Substitutions in a minibinder against a Mesorhizobium protein

The target is a bacterial spore germination immunoglobulin-like domain-containing protein from Mesorhizobium.

Target sequence: MEVTVRGTLPVGDTTENVTYFILDTAKRAIVGQVILPKAVPRSLAVSLTVKVPSTAGSLAIGTFDDGGNFQVASFLRVEIPAVDPSADRSDGAVGPSGR

Starting binder sequence: SPKRERINAELQKEGNVFLAVADYFDENLGKEKAKRAKREAFRKFKPVQKAVAEGKEEEVKKAAKDLEELVDKIIADN

A model of the two together, with the target as the first chain:
């Protein structure tokens, strides 16, 4: 399953990159990650796709602090792509080209 | 790219090693021993993350081995 990591990166004056982990909170397992600049000189919206197991339910994105504790990156969120919302209402005889 | 995919897979594997062993320490050591053991393991996990961010595959493998060896030693000692 592909999920979208979306948000706005912090503004700052660094060239360092940071790994943000995607955590399945129920299993306490890392299921994906993205590497992004720690900060950018101007406000920048990001949108990246990441493959995760189809069984992943409750996802958080963040980093580990010096004590090894997971810290949520509040400026990022993980979005599951919507199932086609018209599928339930398109039982008609039309094919793919008809919609 | 194949190289980036291998490096990313290694990071995810080592992150899960770190996360699982941190839980093991919390469950099996006293509060203060668990805190120290987790800090030591994180000090070996952090170079893995840095090497992955720099795309340096041989450094990733070396740092991952160092993390795994430390983890094995702490478990054996406790």
């Amino acid at each position: 399953m592909e999920v979208t990591v979306r948000g706005t990166l912090p503004v700052g004056d660094t060239t360092e990159n940071v790994t943000y982990f995607i955590l399945d909170t129920a299993k306490r397992a890392i299921v994906g990650q993205v590497i992004l600049p720690k900060a950018v000189p101007r406000s920048l919206a990001v949108s990246l796709t990441v493959k995760v197991p189809s069984t992943a339910g409750s996802l958080a994105i963040g980093t580990f602090d010096d004590g090894g504790n997971f810290q949520v990156a509040s400026f990022l969120r993980v979005e599951i792509p919507a199932v086609d919302p018209s599928a339930d209402r398109s039982d008609g005889a039309v094919g793919p080209s008809g919609r | 790219s194949p190289k980036r995919e291998r490096i990313n897979a290694e990071l995810q594997k080592e992150g899960n090693v770190f996360l699982a062993v941190a839980d093991y320490f919390d469950e099996n050591l006293g509060k203060e021993k668990a805190k120290r053991a987790k800090r030591e393991a994180f000090r070996k996990f952090k170079p893995v993350q840095k090497a992955v961010a720099e795309g340096k595959e041989e450094e990733v493998k070396k740092a991952a081995k160092d993390l795994e060896e430390l983890v094995d030693k702490i478990i054996a000692d406790n």

Every structure and binding effect described here is predicted by computation rather than measured.

1. Binder Phe18 rests against target Phe64 and Gly68, while binder Lys38 grazes target Gly67 and Asn69. What would you expect Phe18 to Tyr with Lys38 to Tyr to do to binding?

Prediction: Probably weaken it greatly, so the starting design remains the current lead. The variant has no reliable placement on the target, and neither substitution can be blamed alone.

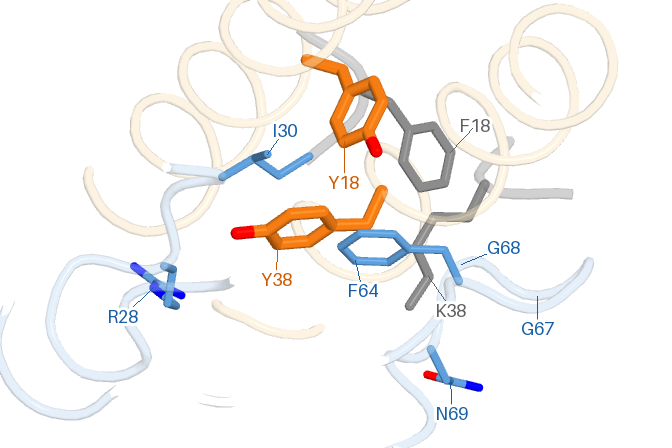
Phe18 to Tyr and Lys38 to Tyr near target Phe64, Gly68 and Asn69, with old side chains gray, new ones orange and target residues blue. Only one of the repeated predictions is pictured each time, with dashes for its possible hydrogen bonds; the discussion ignores those that don't recur across predictions.

2. Binder Phe42 lies against target Phe64, Asp65 and Asp66, and binder Gln49 against target Phe21. How would Phe42 to Arg with Gln49 to Ala change engagement?

Prediction: It weakens engagement sharply. Arg42 adds a salt bridge to target Asp66 and a hydrogen bond to the Phe64 backbone, and Ala49 still meets target Phe21. However, binder Gln12 loses target Ile30, and binder Phe45 loses target Phe64. These losses may outweigh the gains.

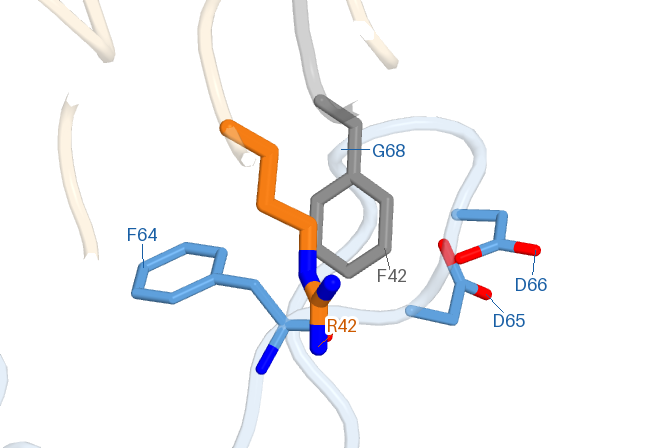
Phe42 to Arg beside target Phe64, Asp65 and Asp66.

3. Binder Leu11 contacts target Phe21 and Gln33, while binder Val52 just reaches target Ile35. With Leu11 to Ser and Val52 to Met, would the binder lose grip?

Prediction: Yes, its grip would loosen. Met52 spreads over target Thr19, Gln33 and Ile35, but Ser11 makes no lasting contact. The methionine may not repay the loss of leucine's nonpolar packing.

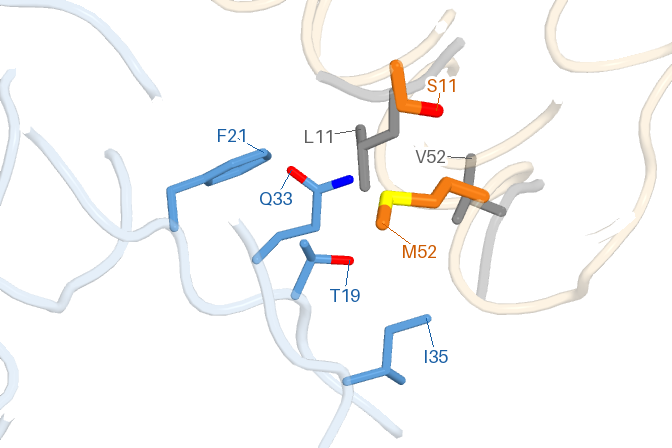
Leu11 to Ser and Val52 to Met near target Thr19, Phe21, Gln33 and Ile35.

4. Binder Gly15, in the first helix, lightly brushes target Ile30. What, if anything, would Gly15 to Met do to binding?

Prediction: Probably weaken it greatly. Met15 reaches target Phe21, Ile30 and Phe64, but binder Leu11, Phe18 and Phe45 each lose a contact. A long side chain here likely wedges apart surfaces that glycine lets lie close.

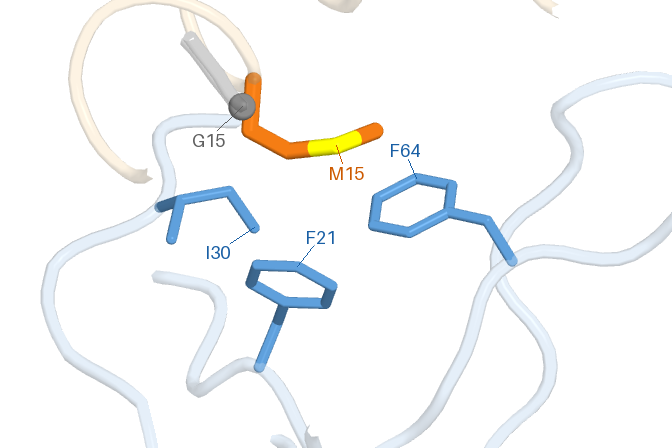
Gly15 to Met among target Phe21, Ile30 and Phe64.

5. Binder Glu40, in the second helix, has no stable contact with the target. How would Glu40 to Arg change engagement?

Prediction: It leaves engagement about the same and is not kept. Arg40 also finds no partner, which probably explains why the charge reversal matters little, although binder Phe18 slips off target Phe64.

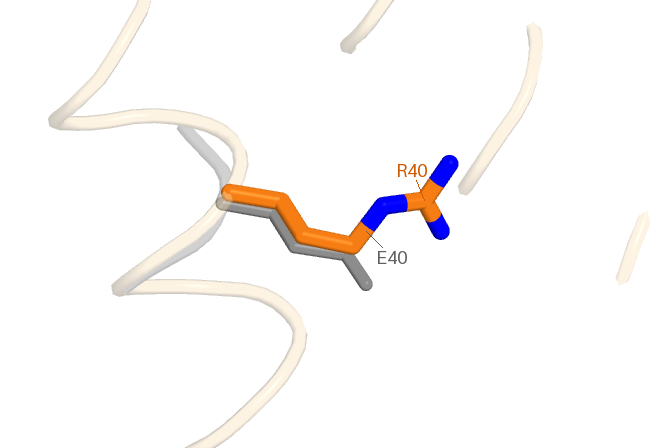
Glu40 to Arg, with no target residue near enough to show.

6. Binder Leu19 sits against target Arg28, Ala29 and Phe64. Would the Leu19 to Phe variant lose grip?

Prediction: Yes, its grip would loosen. Phe19 trades target Ala29 for Leu23 and retains the other two contacts. The rigid ring may fit these strands less well than the smaller, branched leucine.

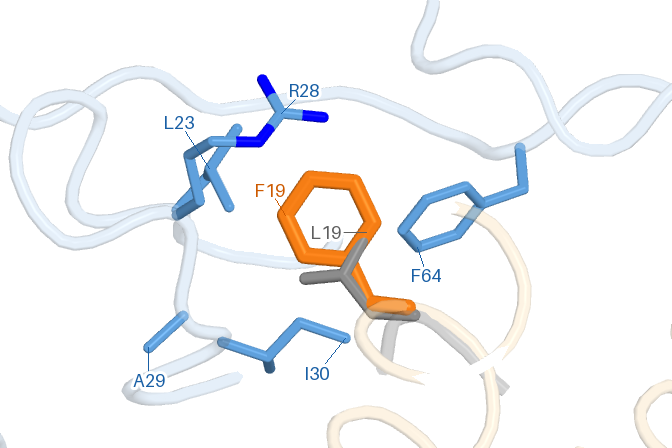
Leu19 to Phe near target Leu23, Arg28, Ala29 and Phe64.

7. Binder Phe42, in the second helix, covers target Phe64, Asp65 and Asp66, where a strand becomes a loop. What would you expect Phe42 to Tyr to do to binding?

Prediction: Probably strengthen it, and this variant becomes the current lead. Tyr42 keeps those contacts, reaches target Gly68 and hydrogen bonds to the Phe64 backbone. A ring with a polar tip plausibly suits this partly aromatic, partly polar patch.

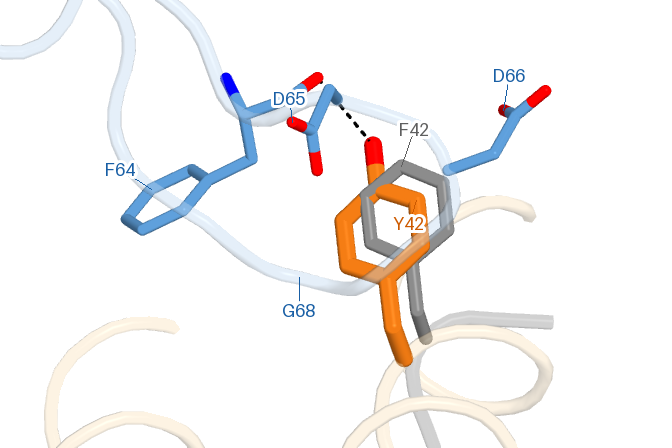
Phe42 to Tyr beside target Phe64, Asp65, Asp66 and Gly68.

8. Binder Phe18, in the first helix, touches target Phe64 and Gly68. How would Phe18 to Met change engagement?

Prediction: It strengthens engagement and is carried forward. Met18 has the same partners. Binder Leu19 gains contact with target Arg28, while binder Lys46 loses a salt bridge to target Asp66 and binder Gln49 leaves target Phe21. The contacts give no clear explanation, though flexible methionine may settle more easily than a ring.

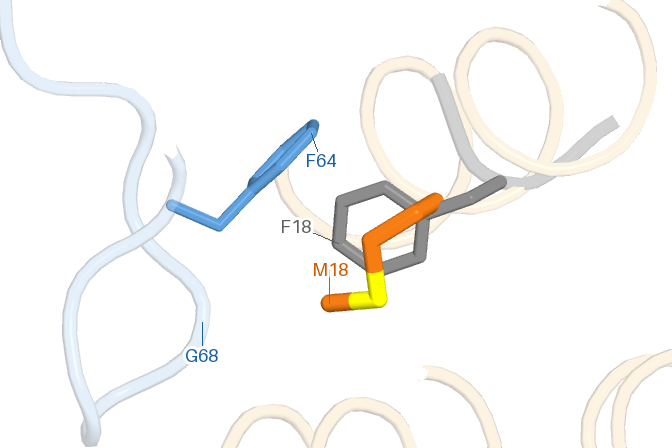
Phe18 to Met beside target Phe64 and Gly68.

9. Binder Val21 has no steady partner on the target, and binder Val52 only skims target Ile35. With Val21 to Ala and Val52 to Ala, would the binder lose grip?

Prediction: No, its grip would tighten, and both substitutions join the current lead. Contacts at both positions are unchanged and do not explain the gain. Alanine favors helices more than valine does, which may help, but this step cannot divide the credit.

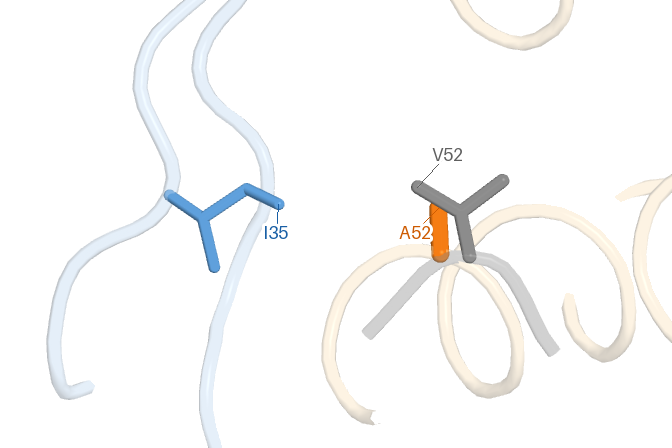
Val52 to Ala beside target Ile35.

10. Binder Asp23 leans on target Arg28 and forms a salt bridge with it. What, if anything, would Asp23 to Glu do to binding?

Prediction: Probably nothing much, so Asp23 stays. Glu23 preserves the salt bridge without the packing, suggesting that the length of the acidic side chain matters little.

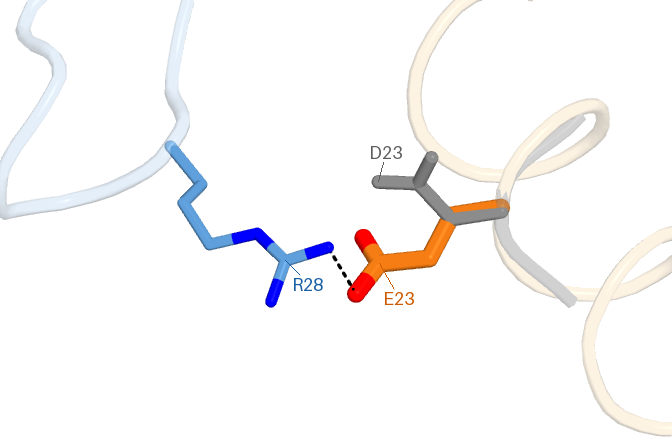
Asp23 to Glu beside target Arg28.

11. Binder Gln12 touches target Ile30 and Val31 and hydrogen bonds to the Ile30 backbone. Binder Gly15 grazes target Phe21, Ile30 and Phe64. How would Gln12 to Leu with Gly15 to Tyr change engagement?

Prediction: It weakens engagement severely, leaving no dependable bound arrangement. Leucine's side chain cannot make that hydrogen bond, and tyrosine probably crowds position 15, as methionine seems to in step 4. Either or both could be responsible.

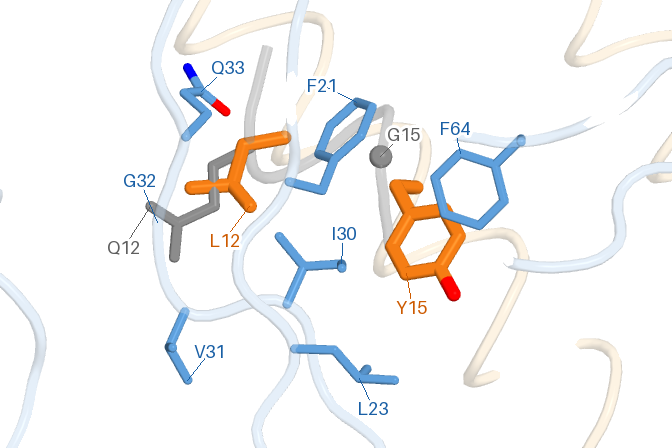
Gln12 to Leu and Gly15 to Tyr near target Phe21, Ile30, Val31 and Phe64.

12. Binder Phe45 contacts target Phe21 and Phe64. Would the Phe45 to Leu variant lose grip?

Prediction: No, its grip stays about the same, and Phe45 is retained. Leu45 holds only target Phe64, while binder Leu19 gains target Ala29 and binder Ala53 gains target Asn17. A smaller hydrophobic residue seems adequate, perhaps helped by those shifts.

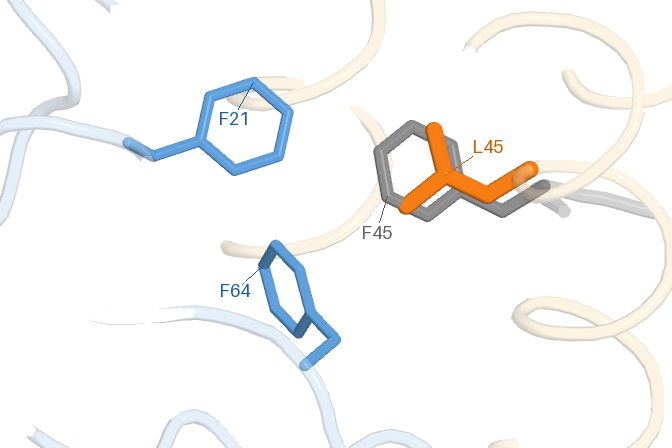
Phe45 to Leu beside target Phe21 and Phe64.

13. Binder Leu11 now nestles against target Thr19, Phe21 and Gln33. What would you expect Leu11 to Phe to do to binding?

Prediction: Probably weaken it. Phe11 keeps target Thr19 and Phe21 but loses Gln33, and binder Ala53 parts from target Ile35. This site appears to need leucine's shape as well as its nonpolar character.

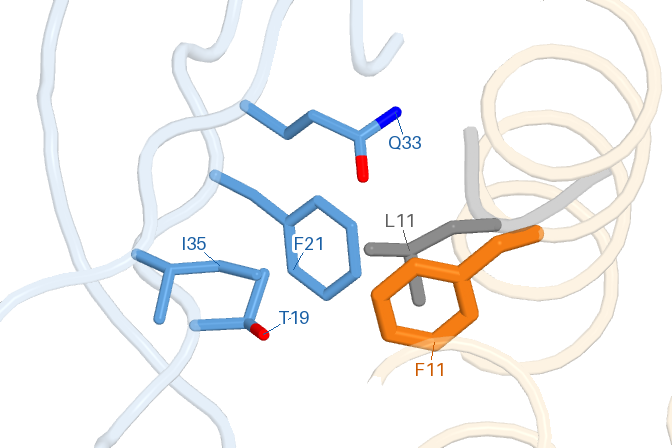
Leu11 to Phe near target Thr19, Phe21, Gln33 and Ile35.

14. In the current lead, binder Lys38 hydrogen bonds to target Asn69. How would Lys38 to Gln change engagement?

Prediction: It weakens engagement. Gln38 merely brushes target Gly67, Gly68 and Asn69. Binder Met18 loses target Gly68, and packing around target Arg28 thins. The shorter glutamine probably cannot secure this turn of the target as lysine does.

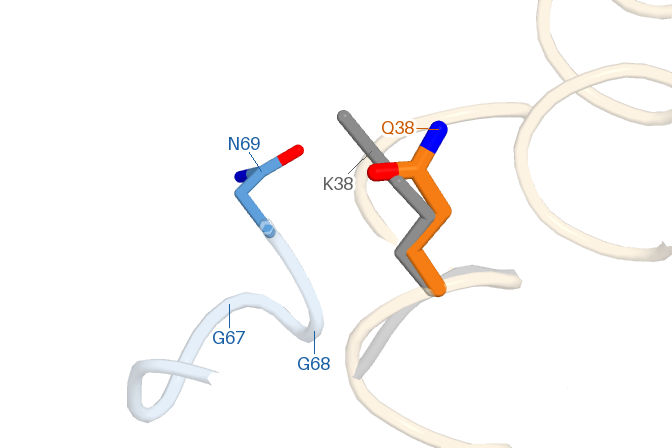
Lys38 to Gln beside target Gly67, Gly68 and Asn69.

15. Binder Arg4 hardly reaches target Ile35, while binder Asp23 has its salt bridge to target Arg28. With Arg4 to Lys and Asp23 to Gly, would the binder lose grip?

Prediction: No, its grip stays about the same, and neither substitution is kept. Both new residues lack lasting contacts, while binder Gln12 gains target Gln33. The salt bridge seems dispensable, though other changes could mask its loss.

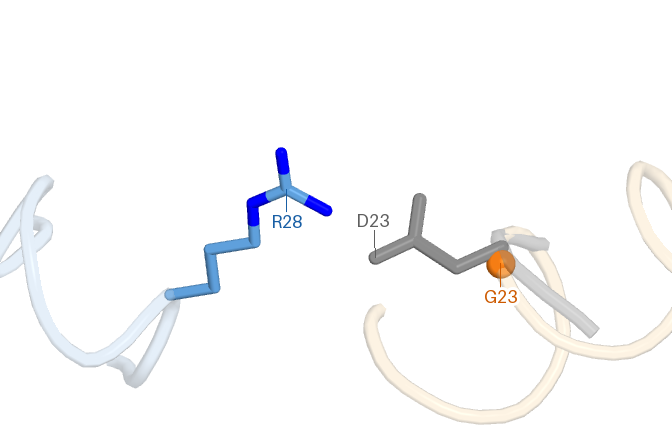
Asp23 to Gly near target Arg28.

16. Binder Tyr42 lies over target Phe64, Asp65, Asp66 and Gly68, and binder Gln49 meets target Thr19. What would Tyr42 to Phe with Gln49 to Met do to binding?

Prediction: Probably very little, so the current lead stands. Phe42 keeps the same partners, and Met49 touches target Thr19 and Phe21. Methionine may offset the lost hydroxyl, or the hydroxyl may now matter little, since the current lead lacks the hydrogen bond from step 7.

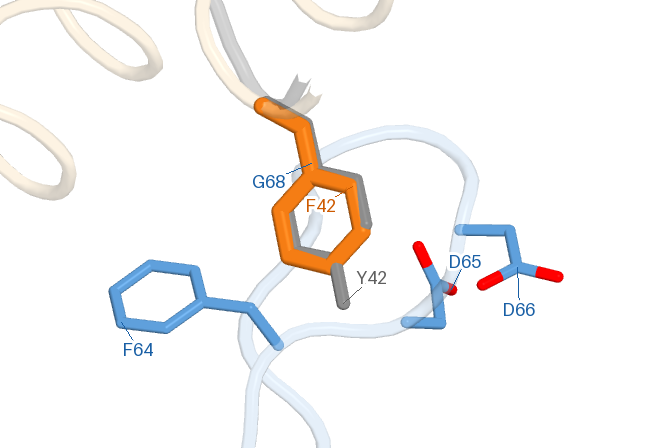
Tyr42 to Phe beside target Phe64, Asp65, Asp66 and Gly68.

17. Binder Met18 rests on target Phe64 and Gly68. How would Met18 to His change engagement?

Prediction: It weakens engagement. His18 keeps both partners, but binder Leu19 shifts from target Arg28 and Ile30 to Ala29. A polar ring likely suits the surface of target Phe64 less well than a flexible, nonpolar chain.

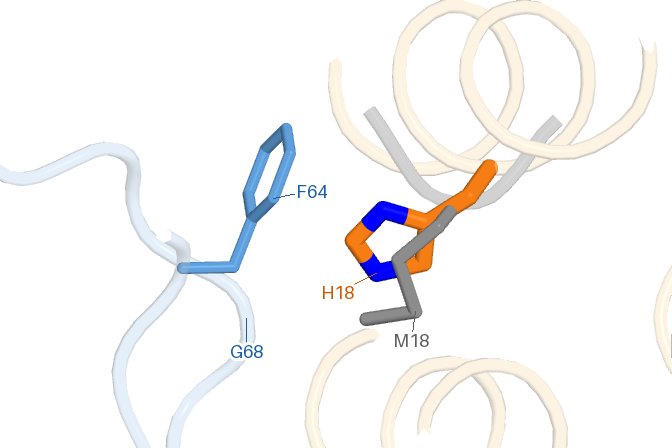
Met18 to His beside target Phe64 and Gly68.

The best design overall comes from step 9 and carries Phe18 to Met, Val21 to Ala, Phe42 to Tyr and Val52 to Ala. It is predicted to bind far better than the start, with a confidently modelled interface.

Final binder sequence: SPKRERINAELQKEGNVMLAAADYFDENLGKEKAKRAKREAYRKFKPVQKAAAEGKEEEVKKAAKDLEELVDKIIADN

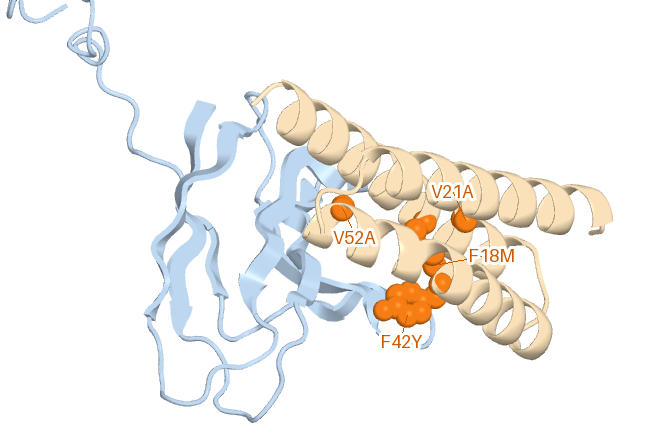
The final complex, with the target pale blue, the binder pale orange and side chains that differ from the start as orange spheres.

What does this target want from a binder? The predictions favor two helices fitted closely over target Phe21, Ile30 and Phe64. On the binder's first helix, they favor leucine at 11 and 19, flexible methionine at 18 and tiny glycine at 15, with Gln12 and Asn16 hydrogen bonding to the backbone of target Ile30. On the second, they favor lysine at 38, an aromatic ring at 42 (tyrosine when compared alone) and a hydrophobic residue at 45. Alanines at binder positions 21 and 52 are favored as a pair, while charge at 23 and 40 appears to matter little.

The predictions argue against bulk at binder position 15, phenylalanine at 11 or 19, histidine at 18 and glutamine at 38. They also caution against gaining contacts at one position by disturbing those around it.